Target, an MmyB-like transcription regulator ligand binding domain-containing protein: MSDPLEDLARALHEVPAVVHDAYLDVLASNDLARRLTAAFEPGTNIARFTFLNPVVPRSTTTWDQVARTIAGALRAASPARLDDPAFRALVGELAAHSDDFNRAWAAAESQPPTAGFQMDHPVVGPLHLTWVELVVPDSRSGRVLTVWRPDDATTAQRLHALRTARPFP

Starting nanobody, numbered sequentially along its chain: QVQLAESGGGLVQPGGSLRLSCSASGGTDDINIMGWYRQAPGKQRELVASIIVIPPVRTNYADSVKGRFTISRDNVEKRVYLEMNNLKPEDTAVYYCNAIKGIYGYWGQGTQVTVSS

In silico complex, binder last:
């Protein structure tokens, strides 16, 4: 039986939509999310993509906010996951190999910061987005649907253009 | 623009092996990750294996292929390989090479792998 959050993400066409678990593994994403960034391809771990890819900090206009958001999401999940070897292995890997992760983890607040996201998209130009998390009450899986809302009409128009663009060669 | 060319797909019996190859050309400086995705009919494209090609070099595999598939690279020629062993019918899919430059991904046209008795 298909997962309702994954079905919902695939049915949303106007905004980028991503389903991930508490470990930030991408479980599903809509076409627009995948056109936006490789970080949202199913099977990608968003934290590993962000912190263990040495080019990402240079490529990200709002790096400090993005880093704190992602590290904060993992830190917020940690009380429920302290005894999970997979979670400990993920955090240990990030801490061992990324000074940026360690700084963002240390700076994380008790509630995750909200984040705007700015990028110069190579196909459609500048985008200004705010992510929004949707959670299922009482879910033990920790799965989250995240959508990326355009902050202005120009960004909404650019997302529409990206959604209708032909696949890359 | 990065251009990717896949080869090595084909028809194979269950338990068999294939080796996929992907070459990258055109603006290949600053490629930081290469990998393989697959898409079966009616299903969403999914990651199979990836390799970070900038030190420290790391590989990552989907759980469904761990122990059976191996990704490797040839940095001199900007080429990656996917060795696929002990193939199963559920591995049947179009396999796409992927190269990531910054946060943006480039894709090949795909090569068909069919595992059938």
């Amino acid at each position: 039986m298909s997962d309702p959050l994954e079905d919902l993400a695939r049915a949303l066409h106007e905004v980028p939509a991503v389903v991930h678990d508490a470990y930030l593994d991408v479980l599903a994403s809509n076409d627009l999310a995948r056109r936006l960034t490789a970080a949202f391809e199913p099977g990608t771990n968003i934290a590993r993509f962000t912190f263990l890819n040495p080019v990402v900090p240079r490529s990200t206009t709002t790096w400090d906010q993005v880093a704190r958001t992602i590290a904060g999401a993992l830190r917020a999940a940690s009380p429920a996951r302290l005894d999970d070897p997979a979670f400990r292995a993920l955090v240990g890997e990030l801490a061992a190999h990324s000074d940026d992760f360690n700084r963002a983890w240390a700076a994380a607040e008790s509630q995750p910061p909200t984040a705007g996201f700015q990028m110069d998209h190579p196909v459609v130009g500048p985008l200004h987005l705010t992510w929004v998390e949707l959670v299922v009450p009482d879910s033990r899986s920790g799965r989250v649907l995240t959508v990326w809302r355009p902050d202005d009409a120009t960004t909404a128009q650019r997302l529409h253009a990206l959604r209708t663009a032909r696949p890359f060669p | 623009q990065v251009q990717l060319a896949e080869s090595g797909g084909g028809l194979v019996q269950p338990g068999g092996s294939l080796r996929l190859s992907c070459s990258a050309s055109g603006g290949t400086d600053d490629i930081n990750i290469m990998g393989w995705y697959r898409q079966a009919p009616g299903k969403q494209r999914e990651l199979v294996a990836s390799i970070i090609v900038i030190p420290p070099v790391r590989t990552n595999y989907a759980d469904s292929v761990k122990g059976r598939f191996t990704i490797s690279r040839d940095n001199v020629e900007k080429r990656v390989y996917l060795e696929m062993n002990n193939l199963k019918p559920e591995d049947t899919a179009v396999y796409y090479c992927n190269a990531i430059k910054g946060i943006y991904g480039y894709w090949g046209q795909g090569t068909q792998v069919t595992v059938s008795s």

All structures and binding effects described here are computed predictions, not measurements.

## Trial 1

Q: The starting nanobody is the first template, or best design so far. Its CDR2 residue I54 rests on target P54, and G105 in CDR3 grazes target A38. What do I54T and G105R do?

A: Predicted affinity increases, and this becomes the template. The pose shifts, T54 only brushes target P54, and R105 settles against target A38. Arginine may fill space that glycine leaves empty, though the two changes are not tested separately.

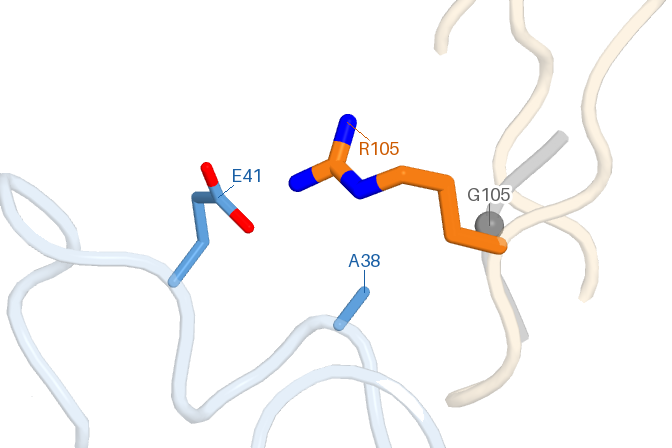
G105R beside target A38 and E41, with the old side chain gray, the new one orange and target residues blue. Each close-up shows one of several predicted models, with close polar atoms joined by dashes; a bond that most other predictions lack is treated as absent in the text.

## Trial 2

Q: In CDR3, G102 skims the target around N53 and V55, while I103 hydrogen-bonds through its backbone to target T37 and A38 and contacts F49, V56 and M119. How do G102P and I103V fare?

A: The variant scores far below the template and is dropped. No reliable pose emerges, so contacts cannot explain why. Proline may restrict a loop shape that glycine permits.

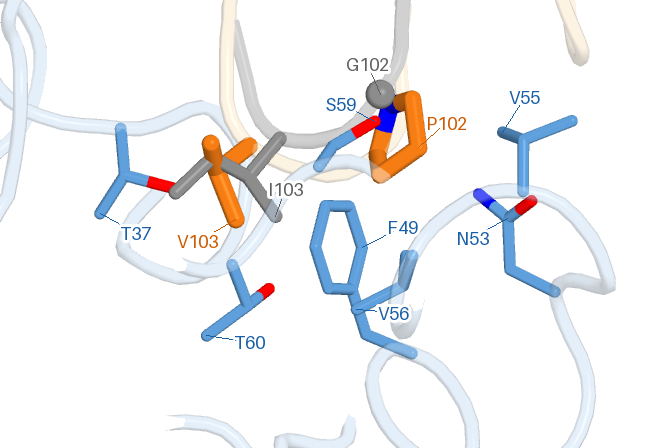
G102P and I103V laid onto the earlier pose, near target T37, F49, N53 and V56.

## Trial 3

Q: Binder R58 in CDR2 has no stable partner, and Y104 in CDR3 lies against target H121 and P122. What follows from R58I and Y104F?

A: Predicted affinity decreases, so the template stands. I58 also finds no partner, while F104 keeps the ring's contacts and adds target M119. These contacts do not account for the decline.

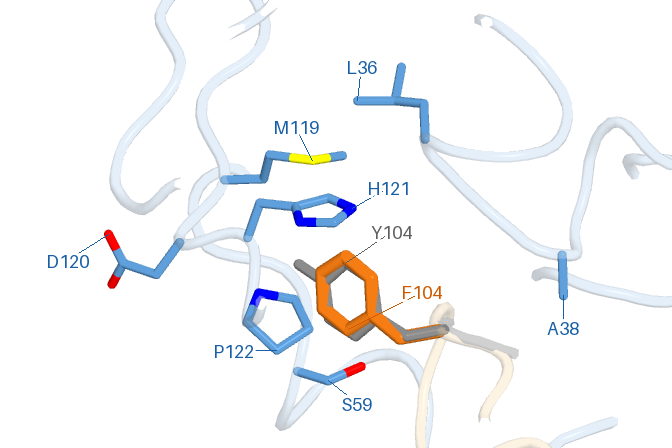
Y104F near target M119, H121 and P122.

## Trial 4

Q: I33 in CDR1 makes no lasting contact, and Y104 still meets target H121 and P122. What happens with I33E and Y104L?

A: The pair scores above the template and is kept. E33 stays unengaged, and L104 touches target P122. In a shifted pose, binder R105 gains a salt bridge to target E41 and a hydrogen bond to the A38 backbone. The smaller leucine may let CDR3 reseat.

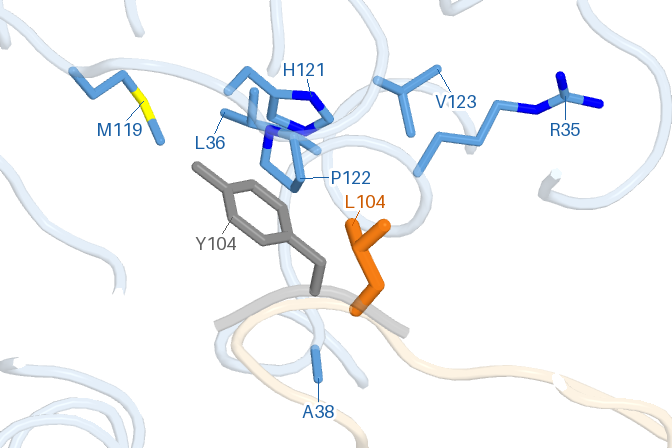
Y104L among target L36, H121, P122 and V123.

## Trial 5

Q: Binder R105 pairs with target E41 and hydrogen-bonds to T44 and the A38 backbone. Its CDR3 neighbor Y106 leans on target F168 and P169. What is the effect of R105K and Y106F?

A: Predicted affinity decreases, and neither change stays. K105 still touches target A38 and E41 but loses the polar bonds, and F106 merely grazes target R166. Lysine probably cannot bridge several acceptors as arginine's broad guanidinium group does.

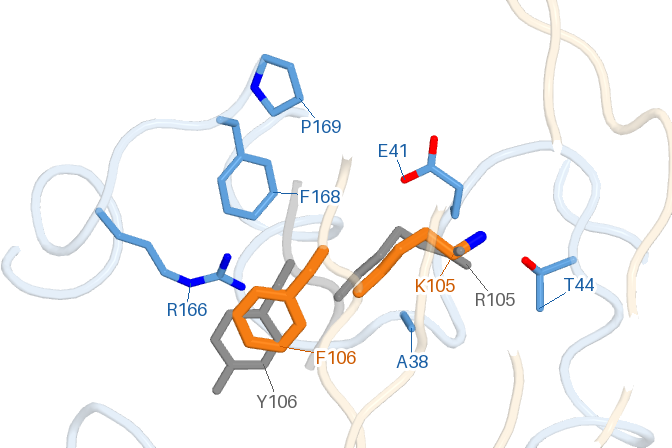
R105K and Y106F with target A38, E41, T44, F168 and P169.

## Trial 6

Q: N32 in CDR1 hydrogen-bonds to target N53, while P55 in CDR2 has no consistent contact. How do N32Y and P55K compare with the template?

A: They score above it and are carried forward. Y32 lies against target F49 and N53, whereas K55 just reaches target L52 and H97. The added aromatic packing plausibly outweighs a lost salt bridge between binder R45 and target E41, although K55 may contribute.

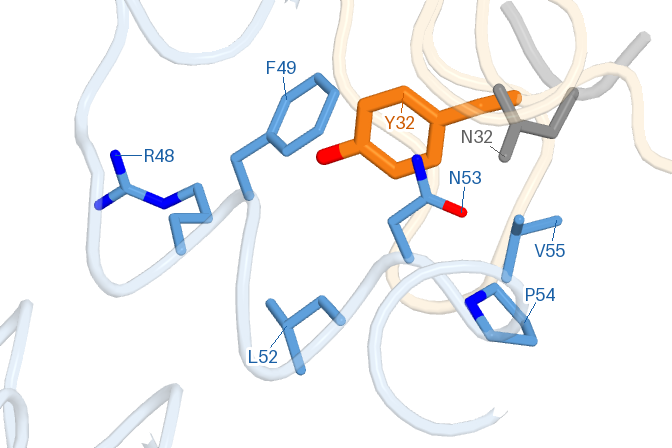
N32Y near target F49, L52 and N53.

## Trial 7

Q: P56 in CDR2 contacts target E93 and H97. Binder I103 sits among target T37, F49 and P122, bonded backbone to backbone with A38. What comes of P56L and I103V?

A: Predicted affinity decreases, leaving the template as it is. L56 meets target L52 and H97, and V103 keeps the backbone bond but trades target T37 for V56. Valine may fill this largely nonpolar pocket less well.

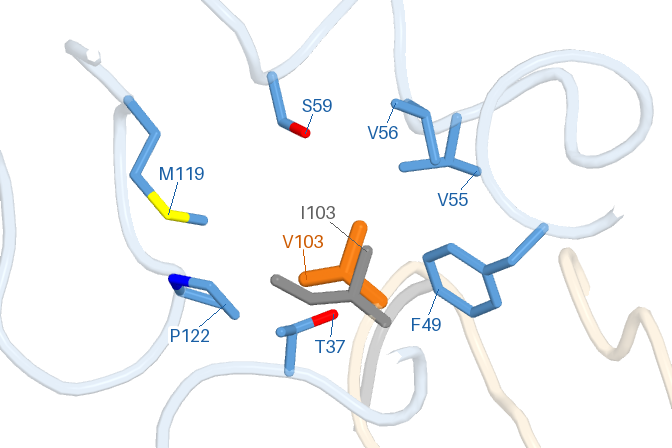
I103V among target T37, F49, V56 and P122.

## Trial 8

Q: Binder R58 now forms a salt bridge with target E93 but lies against the likewise positive R48. Binder I103 still contacts target T37, A38, F49 and P122. What do R58L and I103F bring?

A: Predicted affinity increases, giving a new template. The pose shifts, and F103 keeps those contacts while reaching target V55, V56, S59 and M119. L58 rests on target E93 and H97. A fuller pocket and relief of charge repulsion could both contribute.

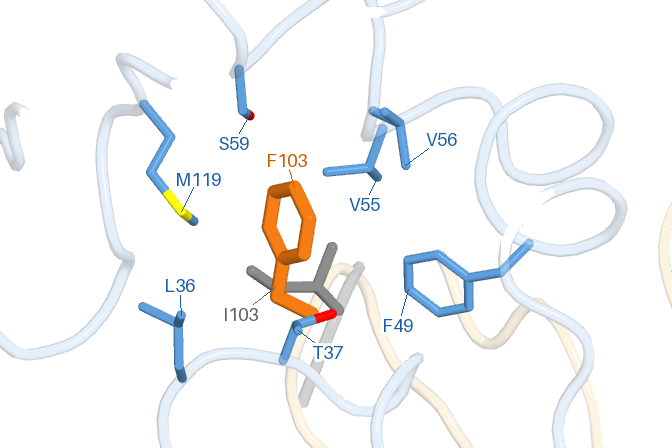
I103F among target T37, F49, V55, V56, S59 and M119.

## Trial 9

Q: Binder R105 lies along target E41 and hydrogen-bonds to A38 and T44, and Y106 touches target P169. Where do R105S and Y106M leave the design?

A: It scores below the template and is set aside. S105 hardly reaches target A38, and M106 has no regular partner. Serine seems too short to replace arginine's bonds, and losing the neighboring ring may add to the cost.

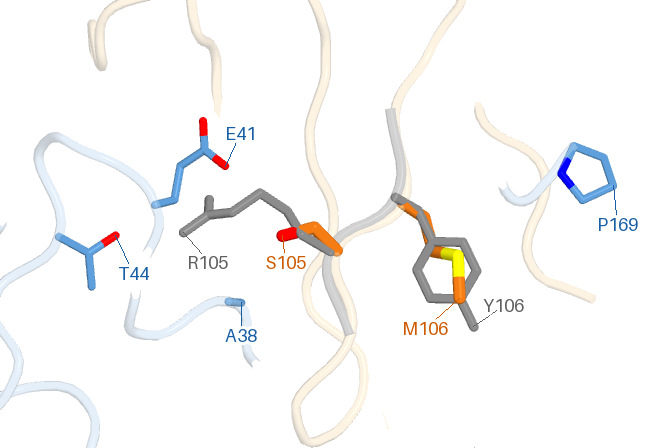
R105S and Y106M with target A38, E41, T44 and P169.

## Trial 10

Q: The backbone of binder G102 hydrogen-bonds to target N53, and Y106 rests on target P169. What results from G102I and Y106W?

A: Predicted affinity decreases, and the template holds. W106 retains target P169. I102 loses the backbone bond and contacts target V55, which binder F103 gives up. A branched side chain at 102 may crowd the loop.

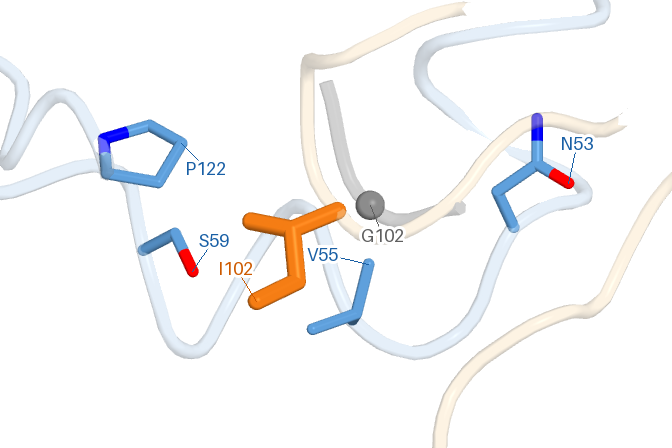
G102I near target N53, V55 and S59.

## Trial 11

Q: I100 in CDR3 contacts target A38 and F49, and F103 occupies the pocket lined by target F49, V56 and M119. How does the design respond to I100L and F103Y?

A: It scores far below the template, so both changes are discarded. L100 keeps the same partners. Y103 hydrogen-bonds to target S59 but loses P122, and framework residues Y37 and R45 let go of target E41. The new bond may not repay the cost of burying a hydroxyl.

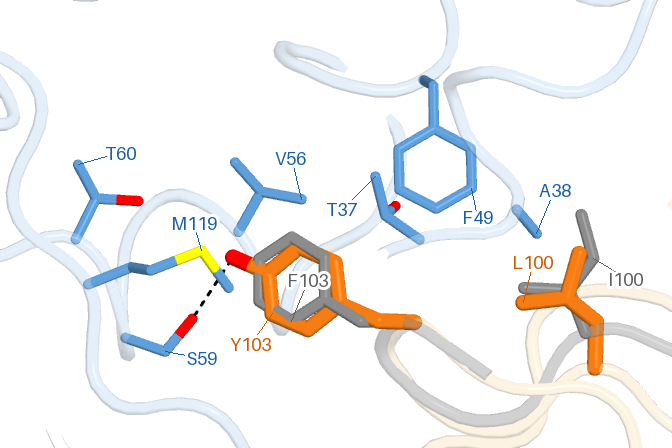
I100L and F103Y with target A38, F49, S59 and M119.

## Trial 12

Q: Binder Y32 lies on target L52 and N53, and R105 engages target A38, E41 and T44. What about Y32S with R105K?

A: Predicted affinity decreases, and the pair is not kept. S32 retains only target N53, while K105 again lacks arginine's hydrogen bonds. As in trial 5, positive charge alone appears insufficient at 105, though the missing ring at 32 may also matter.

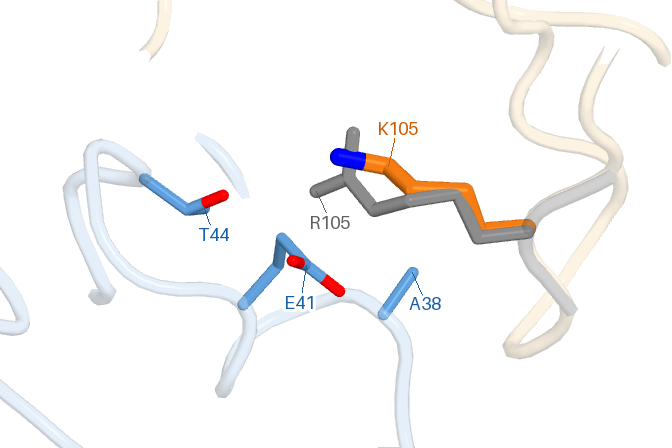
R105K beside target A38, E41 and T44.

## Trial 13

Q: Binder L104 nestles among target P122, V123, F168 and P169, and Y106 shares that last contact. What do L104F and Y106A do?

A: Predicted affinity decreases sharply, so the template remains. F104 contacts target H121, P122 and V123, and A106 has no lasting partner. Both positions thus release the target's C-terminal end, a likely source of the loss.

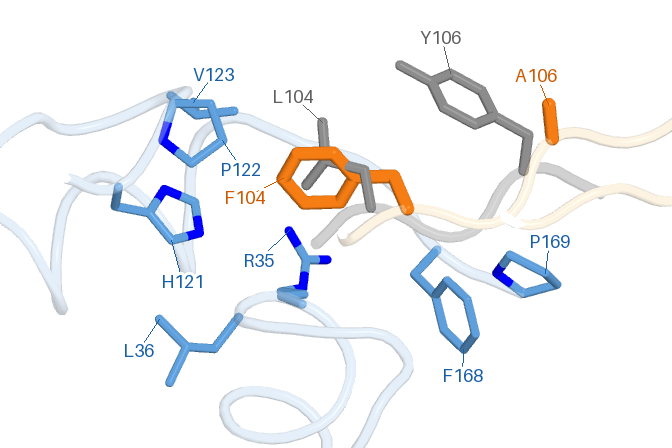
L104F and Y106A with target H121, P122, V123, F168 and P169.

## Trial 14

Q: Binder L58 leans on target E93 and H97, and Y106 on target P169. How do L58G and Y106Q turn out?

A: The variant falls far below the template and is dropped. G58 makes a backbone hydrogen bond to target E93, and binder V57 moves against target E93 and H97, but Q106 holds on to nothing. The new contacts apparently cannot replace the leucine and tyrosine packing.

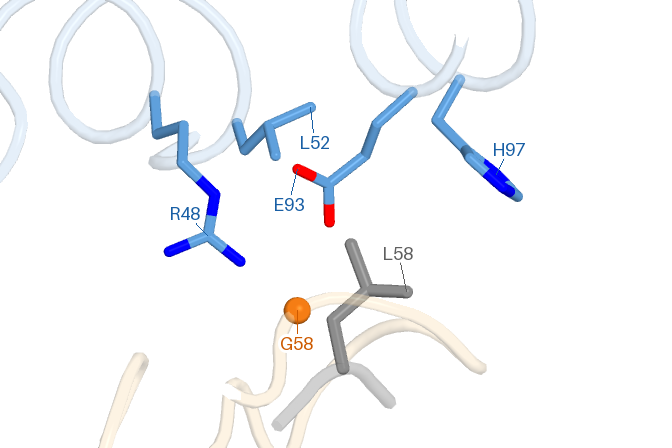
L58G near target R48, L52, E93 and H97.

## Trial 15

Q: With binder L58 on target E93 and H97, and R105 bonded to target A38 and T44, what follows from L58H and R105I?

A: A large decrease in predicted affinity rules the pair out. H58 hydrogen-bonds to target R48 instead, while I105 touches target A38 and E41 without bonding. Isoleucine's side chain cannot donate hydrogen bonds, which probably explains part of the drop.

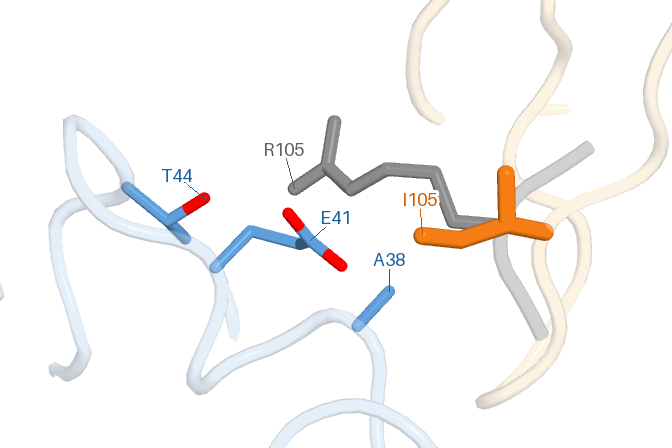
R105I beside target A38, E41 and T44.

## Trial 16

Q: Binder F103 sits among target F49, V56 and M119, and R105 spans target A38, E41 and T44. What happens with F103Y and R105Y?

A: The design scores far below the template, which is retained. Y103 hydrogen-bonds to target S59 and T60, and Y105 lies on target R34 and A38 without arginine's bonds. Both trials with Y103 fare badly, suggesting that the pocket disfavors a hydroxyl, although neither isolates it.

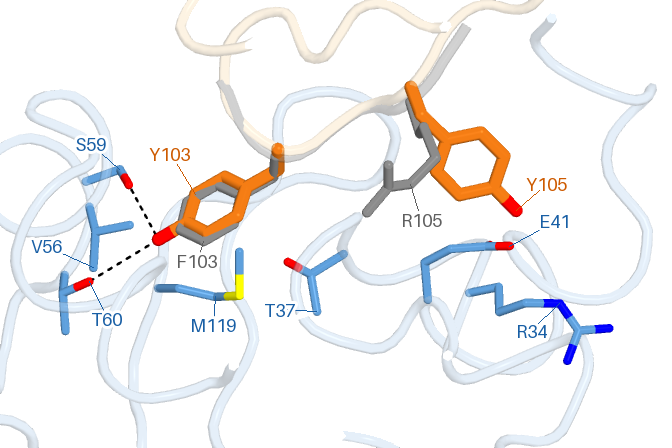
F103Y and R105Y with target R34, E41, S59 and T60.

## Trial 17

Q: Binder F103 occupies the same pocket, and L104 contacts target P122, V123, F168 and P169. What is the result of F103W and L104Y?

A: Predicted affinity decreases, and neither change is adopted. W103 hydrogen-bonds to target S59, and Y104 to target H121 and the L36 backbone. However, the pose shifts and binder Y37 and R45 lose target E41, so the bulkier rings may displace the framework.

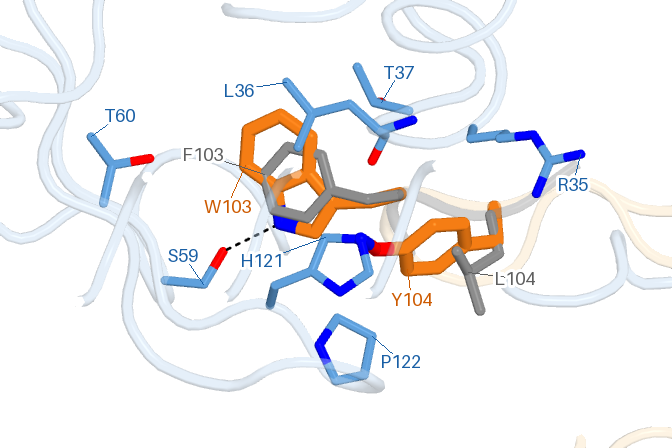
F103W and L104Y with target L36, T37, S59 and H121.

## What the predictions favor

The best design comes from trial 8 and scores far above the start, with a confidently predicted interface. It carries N32Y, I33E, I54T, P55K, R58L, I103F, Y104L and G105R.

Final sequence: QVQLAESGGGLVQPGGSLRLSCSASGGTDDIYEMGWYRQAPGKQRELVASIIVTKPVLTNYADSVKGRFTISRDNVEKRVYLEMNNLKPEDTAVYYCNAIKGFLRYWGQGTQVTVSS

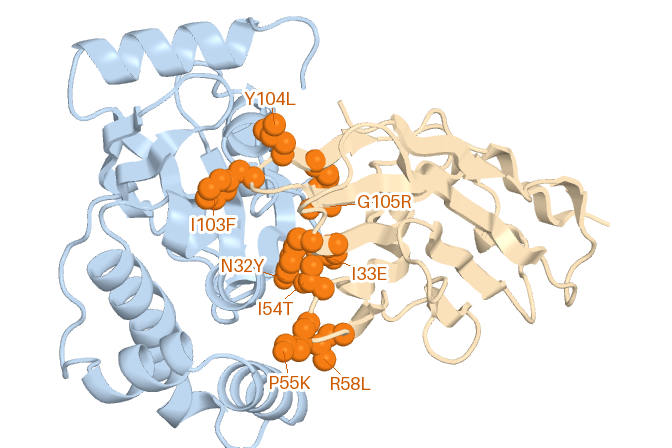
The final complex, with the target pale blue, the binder pale orange and side chains that differ from the start as orange spheres.

Because the changes come in pairs, each preference is an inference. The predictions favor an interface centered on CDR3: phenylalanine at 103 in the target's F49, V56 and M119 pocket, and arginine at 105 reaching target A38, E41 and T44. Glycine at 102 leaves the loop room, while leucine at 104 and tyrosine at 106 cover the target's C-terminal end. Support comes from tyrosine at 32 near target L52 and N53, leucine at 58 on target E93 and H97, and framework Y37 and R45 at target E41.

The predictions disfavor proline or isoleucine at 102, smaller or hydrogen-bonding side chains at 103, aromatic rings at 104, and every replacement tried for binder R105 or Y106. They also argue against adding a hydrogen bond at the expense of existing packing.